Nanobody swaps against a PadR family regulator

The target is a PadR family transcriptional regulator from Intestinibaculum porci, possibly just one domain of it. The site comprises two helical stretches and a loop.

Target sequence: MRTLKFAVLGILSLKPMNEEEIGQTISQDIGCFWSTKHIQVIPEINRLTKEGLITKNPDGYNITHKGSAELDQWLVKDQALDNTAKDIFSLRMYFSHRMDDERICELLQSQKIQHEAKQKFLQVILRQKYKSGHPSHEERGYYLLLKGSIEREDFYVNWLNECLDYIQEESKGQD

Starting nanobody sequence: EVQLVESGGGLVQAGGSLRLSCVASGITVSESGMAWYRQPPGNERDWVATIGPDGIDYADSVKGRFTVSRDNAKNTLYLQMNSLEPEDTATYYCWDQKYNIWGQGTLVTVSS

Predicted structure:
């Protein structure tokens, strides 16, 4: 399933946008909760145009009736829990008994610093975007996802601190 | 390859000023959320400021004294530090949101 297809259709269902605006919305807003590292927006826009799901007009690209219908059908599909995430850190942690305590603590600290930076950034974005009021109804999905992402980063930081405490306490017991 | 390189650190007397630079390669500073952090000797890394799409936020301890700016032609993020205090002594790092990467840091020492 082409997930980028439905990201572009969803963005254009809000308002017409040119190629640059679509790319910026994906990288800046959706990028807070969806990896954008290898996303190629221009080829997807071209494909959607050929399929008749969007059209290029003077005010930018617009979603068509066909595109809107496909988006609505996709939005209501059942979604199984996604358990296919591959996480190198988790794999390394599973085999951590093969690592020096100093090395595993360095790994844990490195992860903690990264999650702390991400959490702070998301908090700043939340404050900047909604400093003067509540989100609009159109923005409720983004707002709730942003809050959920902040809570997830908080969990990781707390969990990594617990891991560090565990390793450090274990080291004292071995002295 | 994405890389951030800080420079401009050094020894300065209290009340003085420094401007730090963070030169980016492999990303465009105008299109990325970026931040400055600092790590005082023997302490954890503290947030200093974040530049995002809707503006710039500062830590309370640096508001009014520090200013973030960028030069898109040089692909560089700046931290202008004025009215420096001994408590500002730290290694300063820039950070990029998109790739979640850090620079190597630049040391700022503020003497009494």
């Amino acid at each position: 399933m082409r997930t980028l297809k439905f990201a572009v259709l969803g963005i254009l269902s809000l308002k017409p946008m040119n190629e640059e605006e679509i790319g910026q919305t994906i990288s800046q807003d959706i990028g807070c909760f969806w990896s954008t590292k290898h996303i190629q927006v221009i080829p997807e826009i071209n494909r959607l145009t050929k399929e008749g799901l969007i059209t290029k007009n003077p005010d930018g690209y617009n979603i068509t009736h066909k595109g809107s219908a496909e988006l609505d059908q996709w939005l209501v599909k059942d979604q199984a829990l996604d358990n296919t995430a591959k996480d190198i850190f988790s794999l390394r942690m599973y085999f951590s008994h093969r690592m020096d305590d100093e090395r595993i603590c360095e790994l844990l600290q490195s992860q903690k610093i990264q999650h702390e930076a991400k959490q702070k950034f998301l908090q700043v974005i939340l404050r900047q975007k909604y400093k003067s009021g509540h989100p609009s109804h159109e923005e409720r999905g983004y707002y709730l996802l942003l809050k959920g992402s902040i809570e997830r980063e908080d969990f990781y930081v707390n969990w990594l601190n617990e891991c560090l405490d565990y390793i450090q306490e274990e080291s004292k017991g071995q002295d | 390859e994405v890389q951030l390189v800080e420079s401009g650190g050094g020894l300065v007397q209290a009340g003085g000023s420094l401007r730090l630079s963070c030169v980016a390669s492999g990303i465009t500073v105008s299109e990325s959320g970026m931040a400055w952090y600092r790590q005082p000797p023997g302490n954890e890394r503290d947030w200093v400021a974040t530049i995002g799409p809707d503006g710039i936020d500062y830590a309370d301890s640096v508001k009014g004294r520090f200013t973030v700016s960028r030069d898109n032609a040089k692909n560089t993020l700046y931290l202008q530090m004025n009215s420096l205090e001994p408590e500002d002594t730290a290694t300063y790092y820039c950070w990029d949101q998109k790739y979640n990467i850090w620079g190597q840091g630049t040391l700022v020492t503020v003497s009494s």

Numbering is sequential along each chain, rather than by an antibody scheme. The target's helical stretches span Gly23 to Cys32 and Ile113 to Lys129, and its loop spans Trp34 to His38. Every structure and binding outcome here is a computed prediction, not a measurement. Each variant is made from and compared with the template, the best design so far, and swaps always refer to the binder.

Q: Which direction does predicted affinity move with T50L+D54L+D57R?

A: Sharply downward. In the template's CDR2, Thr50 rests against target Phe121 and Val124, Asp54 grazes Gln128 and Lys129, and Asp57 forms a salt bridge with Arg127. The variant cannot be placed reliably on the target. Facing Arg127 with another positive charge is a plausible cause, though the swaps are not separated. The template stays.

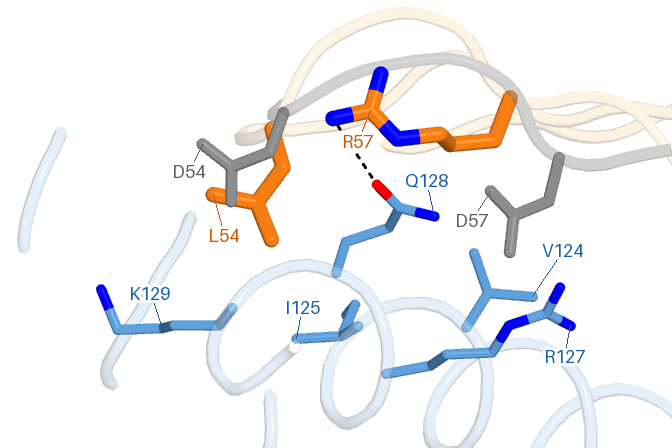
Swaps D57R and D54L near target Arg127, Gln128 and Lys129, with old side chains gray, new ones orange and target residues blue. Only one of the repeated predictions is pictured each time, with dashes for its possible hydrogen bonds; the description keeps to bonds found in a majority of the models.

Q: Is modelled binding better after E31L+D57E+Q97Y+K98Q, or not?

A: Better, yes. In CDR3, Gln97 met only target Phe121, whereas Tyr97 also reaches Cys32, Lys118 and Leu122 and hydrogen-bonds to the Cys32 backbone. A ring seems well suited to this largely nonpolar patch. Gln98 bonds to target Thr36, which Lys98 only brushed. In CDR1, Leu31 adds contact with target Gln24 and a backbone bond to Gln28, while Glu57 keeps the salt bridge. The four swaps share the credit and enter the template.

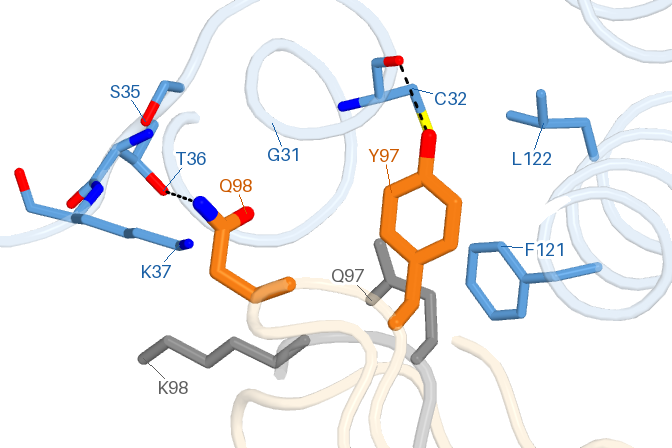
Q97Y and K98Q near target Cys32, Thr36, Phe121 and Leu122.

Q: Could M34L cost the binder some of its predicted grip?

A: No, the grip stays about as before. Methionine and leucine at this CDR1 position both merely skim target Phe121, so the interface hardly changes. The template keeps Met34.

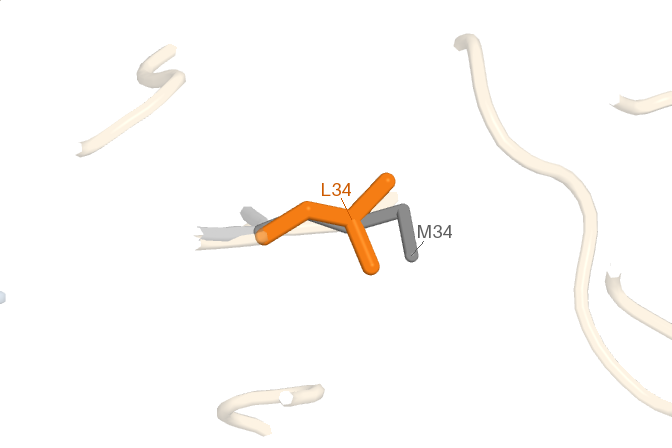
M34L, with no target residue close enough to be drawn.

Q: Is computed binding preserved in the P53G+G55I+N100S variant?

A: Preserved and improved. Gly55 offered a backbone hydrogen bond to target Gln128. Ile55 instead lies against Ile125, Gln128 and Lys129, and binder Glu57 takes up bonding to Gln128. Gly53 gives up proline's packing with target Gln28 and Ile125, and Ser100 largely withdraws from Gln114 and Lys118. The isoleucine's nonpolar cover may outweigh those losses, but it is not tested alone. All three swaps are carried forward.

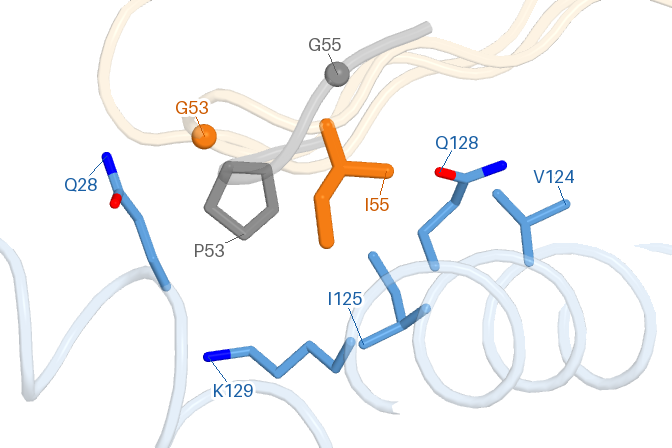
G55I and P53G near target Gln28, Ile125, Gln128 and Lys129.

Q: Is I55G+Y97W+Y99I a gain, a loss, or neutral for predicted binding?

A: A large loss. Gly55 recovers its backbone bond but sheds isoleucine's packing, and Glu57 loses its bond to target Gln128. Trp97 lies toward target Gln28 and Gly31, giving up Lys118, Leu122 and the hydrogen bond to Cys32. Ile99 loses tyrosine's contact with target Lys37. New contacts from binder Asp54 and Gln98 evidently do not compensate, and the template stands.

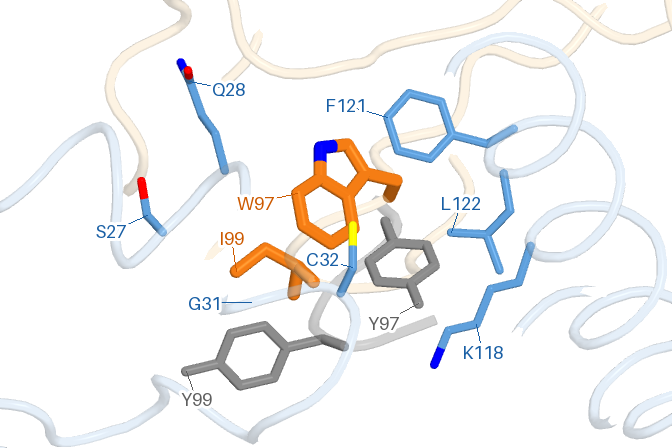
Y97W and Y99I, with target Gln28, Cys32, Phe121 and Leu122.

Q: Up, down, or flat: expected binding after G52S+G53R+Y97F+S100N?

A: Flat. Where two glycines did little, Ser52 and Arg53 bond to target Gln28, and Arg53 pairs with Asp29 but also approaches the like charge of Lys129. Phe97 loses the bond to target Cys32 yet still covers Lys118, Phe121 and Leu122. Asn100 bonds to the target's Gln114 backbone. Gains and costs may cancel, and nothing is adopted.

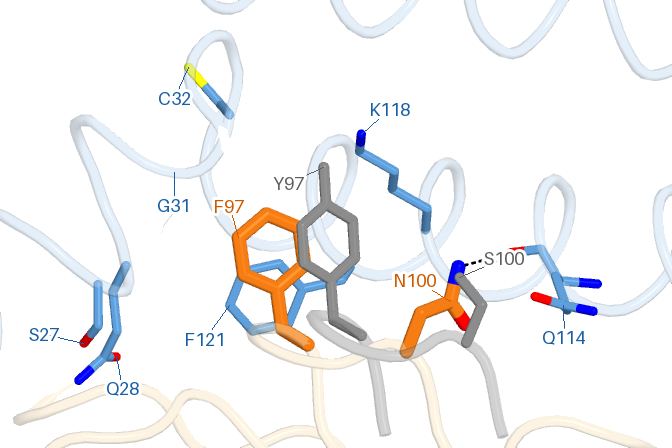
Y97F and S100N near target Cys32, Gln114, Lys118 and Phe121.

Q: Which way does computed affinity move with I51F+G52S+Y99F?

A: Nowhere; it stays about put. Ile51 was marginal to the interface, and Phe51 makes no lasting contact. Ser52 adds packing with target Phe121. Phe99 meets target Lys37 as tyrosine did, suggesting that the hydroxyl is dispensable. The template is unchanged.

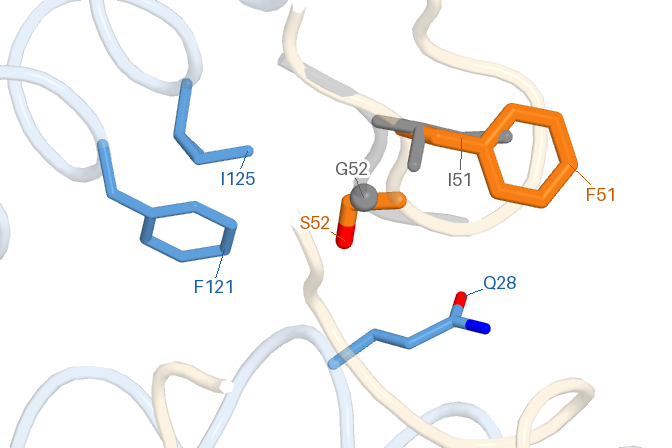
G52S and I51F, with target Gln28, Phe121 and Ile125.

Q: Is predicted binding better after S30F, or not?

A: Not better; essentially unchanged. Ser30 in CDR1 only brushes target Gln28. Phe30 bonds to it through the backbone, but the ring finds nothing to rest against, which probably explains the lack of benefit. Ser30 stays.

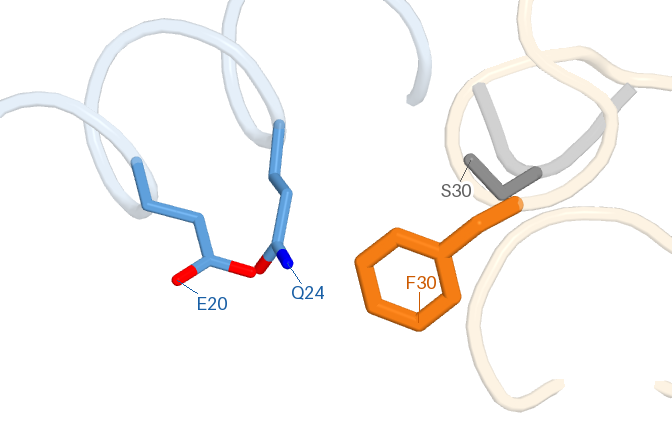
S30F near target Glu20 and Gln24.

Q: Could E57D weaken the modelled hold on the target?

A: No, it holds about as before. The shorter acid keeps the Val124 contact, the Arg127 salt bridge and the Gln128 hydrogen bond on the target, though binder Ile55 loses touch with Lys129. Either acid appears to serve, and Glu57 remains.

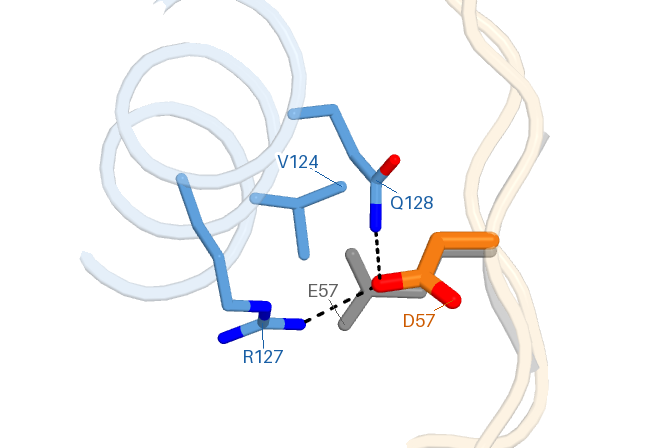
E57D beside target Val124, Arg127 and Gln128.

Q: Is predicted binding preserved in the Q98T variant?

A: Yes, essentially preserved. In this comparison Gln98 only skims the target's loop, although other models show it hydrogen-bonding there. Thr98 leans on target Lys37, and binder Tyr99 gains contact with His38. The loop seems to accept either polar side chain. Gln98 is kept.

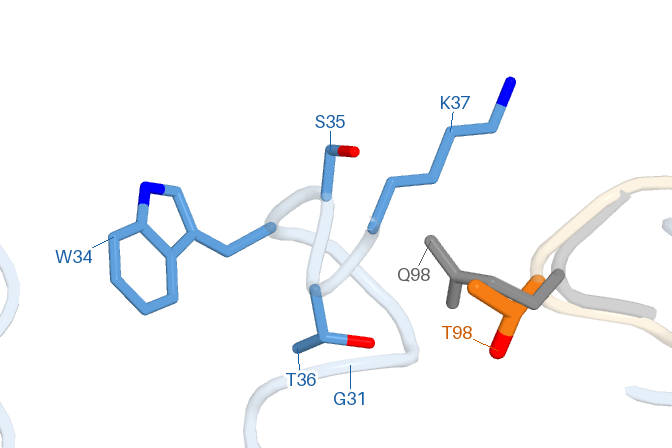
Q98T beside target Trp34, Ser35, Thr36 and Lys37.

Q: Does G52N count as gain, loss, or neutral for computed binding?

A: Gain. Gly52 in CDR2 hardly reached target Phe121 and Ile125. Asn52 fits against both and against Gln28, whose backbone it hydrogen-bonds. It appears to fill a gap between the two helical stretches. As the only swap, it earns the credit and joins the template.

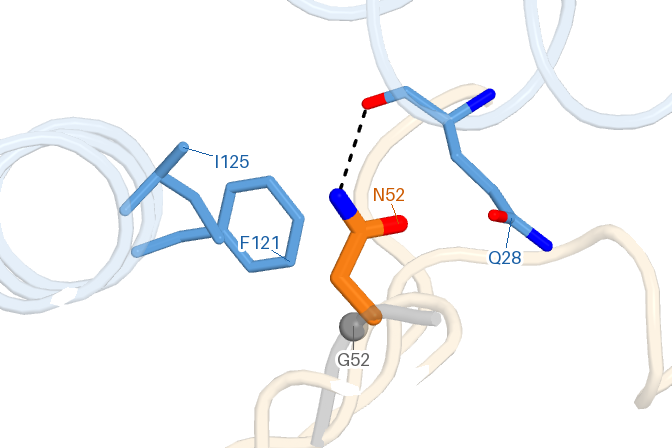
G52N among target Gln28, Phe121 and Ile125.

Q: Up, down, or flat: predicted binding after G53I+I55F+E57S+Q98K?

A: Down. Ile53 gains contact with target Gln24 and Gln28, but binder Asn52 loses its hold on Gln28 and Phe121. Phe55 trades target Lys129 for Val124. Ser57 replaces the Arg127 salt bridge with a hydrogen bond, and Lys98 keeps just part of glutamine's bonding around Thr36. Any of these could contribute, and none is retained.

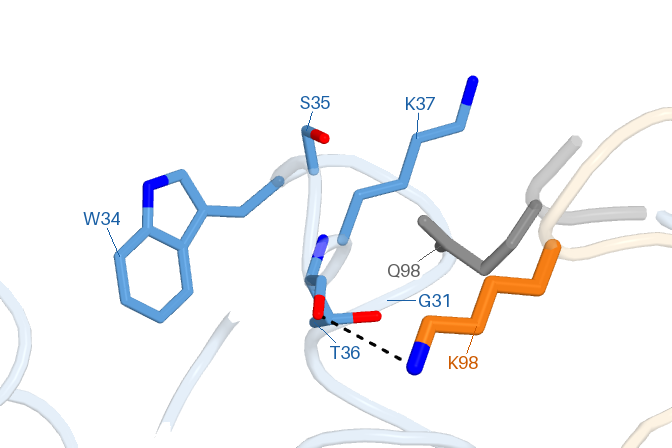
Q98K beside target Gly31, Ser35, Thr36 and Lys37.

Q: Which direction does expected affinity take with S30Y+Y97E+Y99E?

A: Downward. Tyr30 bonds to target Gln28 through its backbone, and Glu99 turns the Lys37 contact into a salt bridge. However, Glu97 retains only Phe121 of tyrosine's partners, and binder Gln98 loses its bonds to Gly31 and Thr36. Putting a charge in place of the ring at 97 likely costs more than the bridge returns. The template stays.

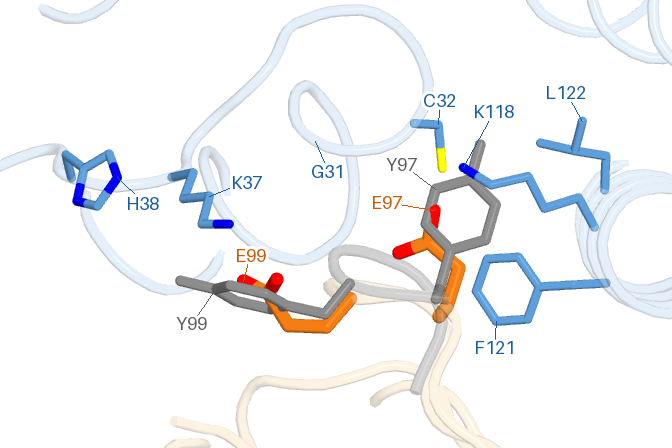
Y97E and Y99E near target Cys32, Lys37, Phe121 and Leu122.

Q: Is computed binding better after S30R+N52L+E57D+Y97F, or not?

A: Not better; about the same. Arg30 adds a salt bridge to target Glu20, and Asp57 keeps the one to Arg127. Leu52 and Phe97 each lose a hydrogen bond to the target's backbone but keep all their predecessors' packing partners. Shape may matter more than those bonds, unless the new bridge masks their loss. Nothing is carried forward.

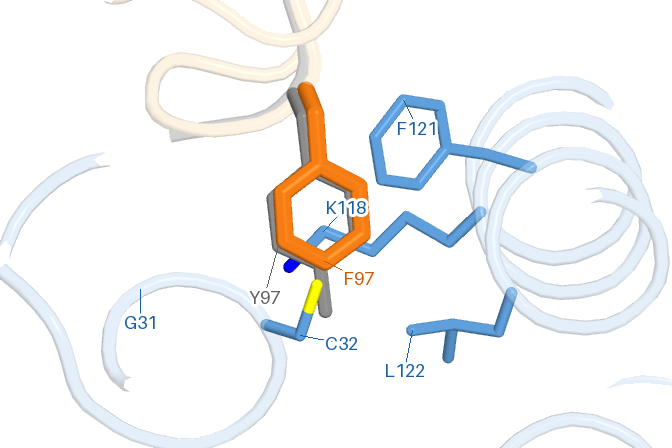
Y97F among target Cys32, Lys118, Phe121 and Leu122.

Q: Could G33L+S100G+I101A cost the binder some predicted grip?

A: Yes, the grip loosens. Gly33 in CDR1 scarcely met target Phe121, while Leu33 presses against Gln28, Cys32 and Phe121. Binder Asn52 loses Gln28 and Leu31 loses Gln24, suggesting crowding. The framework gains contacts, but its Glu44 nears the like-charged target Glu116. Gly100 keeps the backbone bond to target Gln114, and position 101 stays off the interface. The template stands.

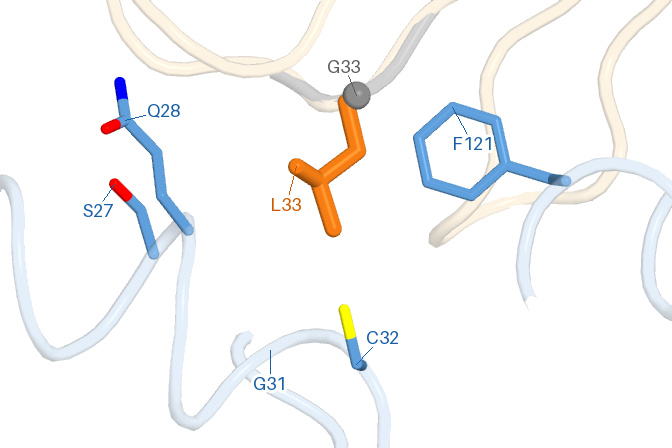
G33L near target Gln28, Cys32 and Phe121.

Q: Is modelled binding preserved in the G33L+N52Y+Y97D variant?

A: No, it is greatly reduced. No dependable bound arrangement emerges, so the new contacts are unknown. All three original residues border target Phe121. Adding bulk at 33 and 52 while replacing the ring at 97 with an acid plausibly spoils that fit. The swaps are dropped.

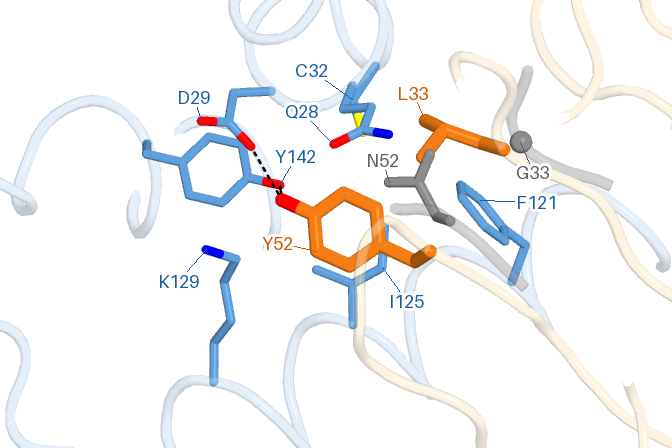
N52Y and G33L near target Gln28, Cys32, Phe121 and Ile125.

Q: Gain, loss, or neutral: what is G53I for predicted binding?

A: Loss. Gly53 only grazes target Gln28, while Ile53 lies against both Gln24 and Gln28, so the contacts do not explain the drop. A branched residue might strain the loop beside binder Asn52; arginine was tolerated here in a different combination. Gly53 stays.

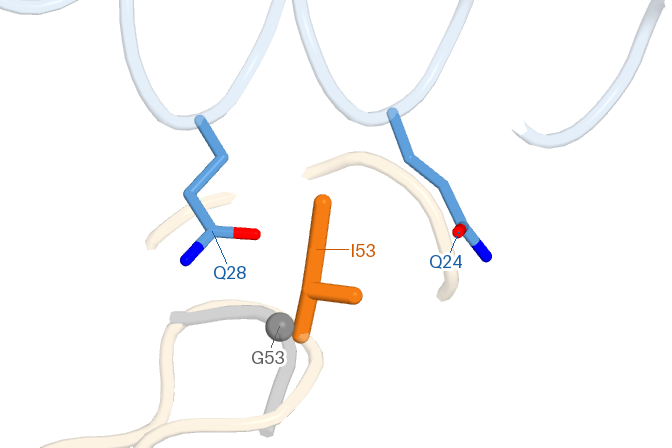
G53I near target Gln24 and Gln28.

The best design overall is the template completed by G52N, carrying E31L+G52N+P53G+G55I+D57E+Q97Y+K98Q+N100S. It is predicted to bind far better than the start, with a confidently modelled interface.

Final sequence: EVQLVESGGGLVQAGGSLRLSCVASGITVSLSGMAWYRQPPGNERDWVATINGDIIEYADSVKGRFTVSRDNAKNTLYLQMNSLEPEDTATYYCWDYQYSIWGQGTLVTVSS

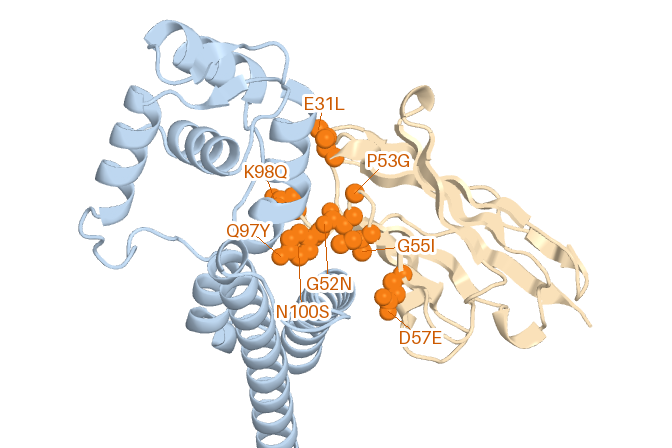
The final complex, with the target pale blue, the binder pale orange and side chains that differ from the start as orange spheres.

The predictions favor a binder that covers the target's nonpolar surface around Phe121, Leu122, Val124 and Ile125. Binder Tyr37, Trp47, Thr50, Trp95 and Trp102 line that helix from start to finish, though none is tested alone. Around them, the models favor tyrosine or phenylalanine at 97, a medium-sized residue at 52 (asparagine has the clearest support), isoleucine at 55, and either acid at 57 facing target Arg127. A neutral polar residue at 98 and a ring at 99 suit the target's loop, while Leu31 meets target Gln24. Positions 30 and 34 offer little with the residues tried.

The clearest thing to avoid is isoleucine at 53. Acids or tryptophan at 97, leucine at 33, tyrosine at 52 and loss of the acid at 57 also accompany weaker predicted binding, though only in combination with other swaps.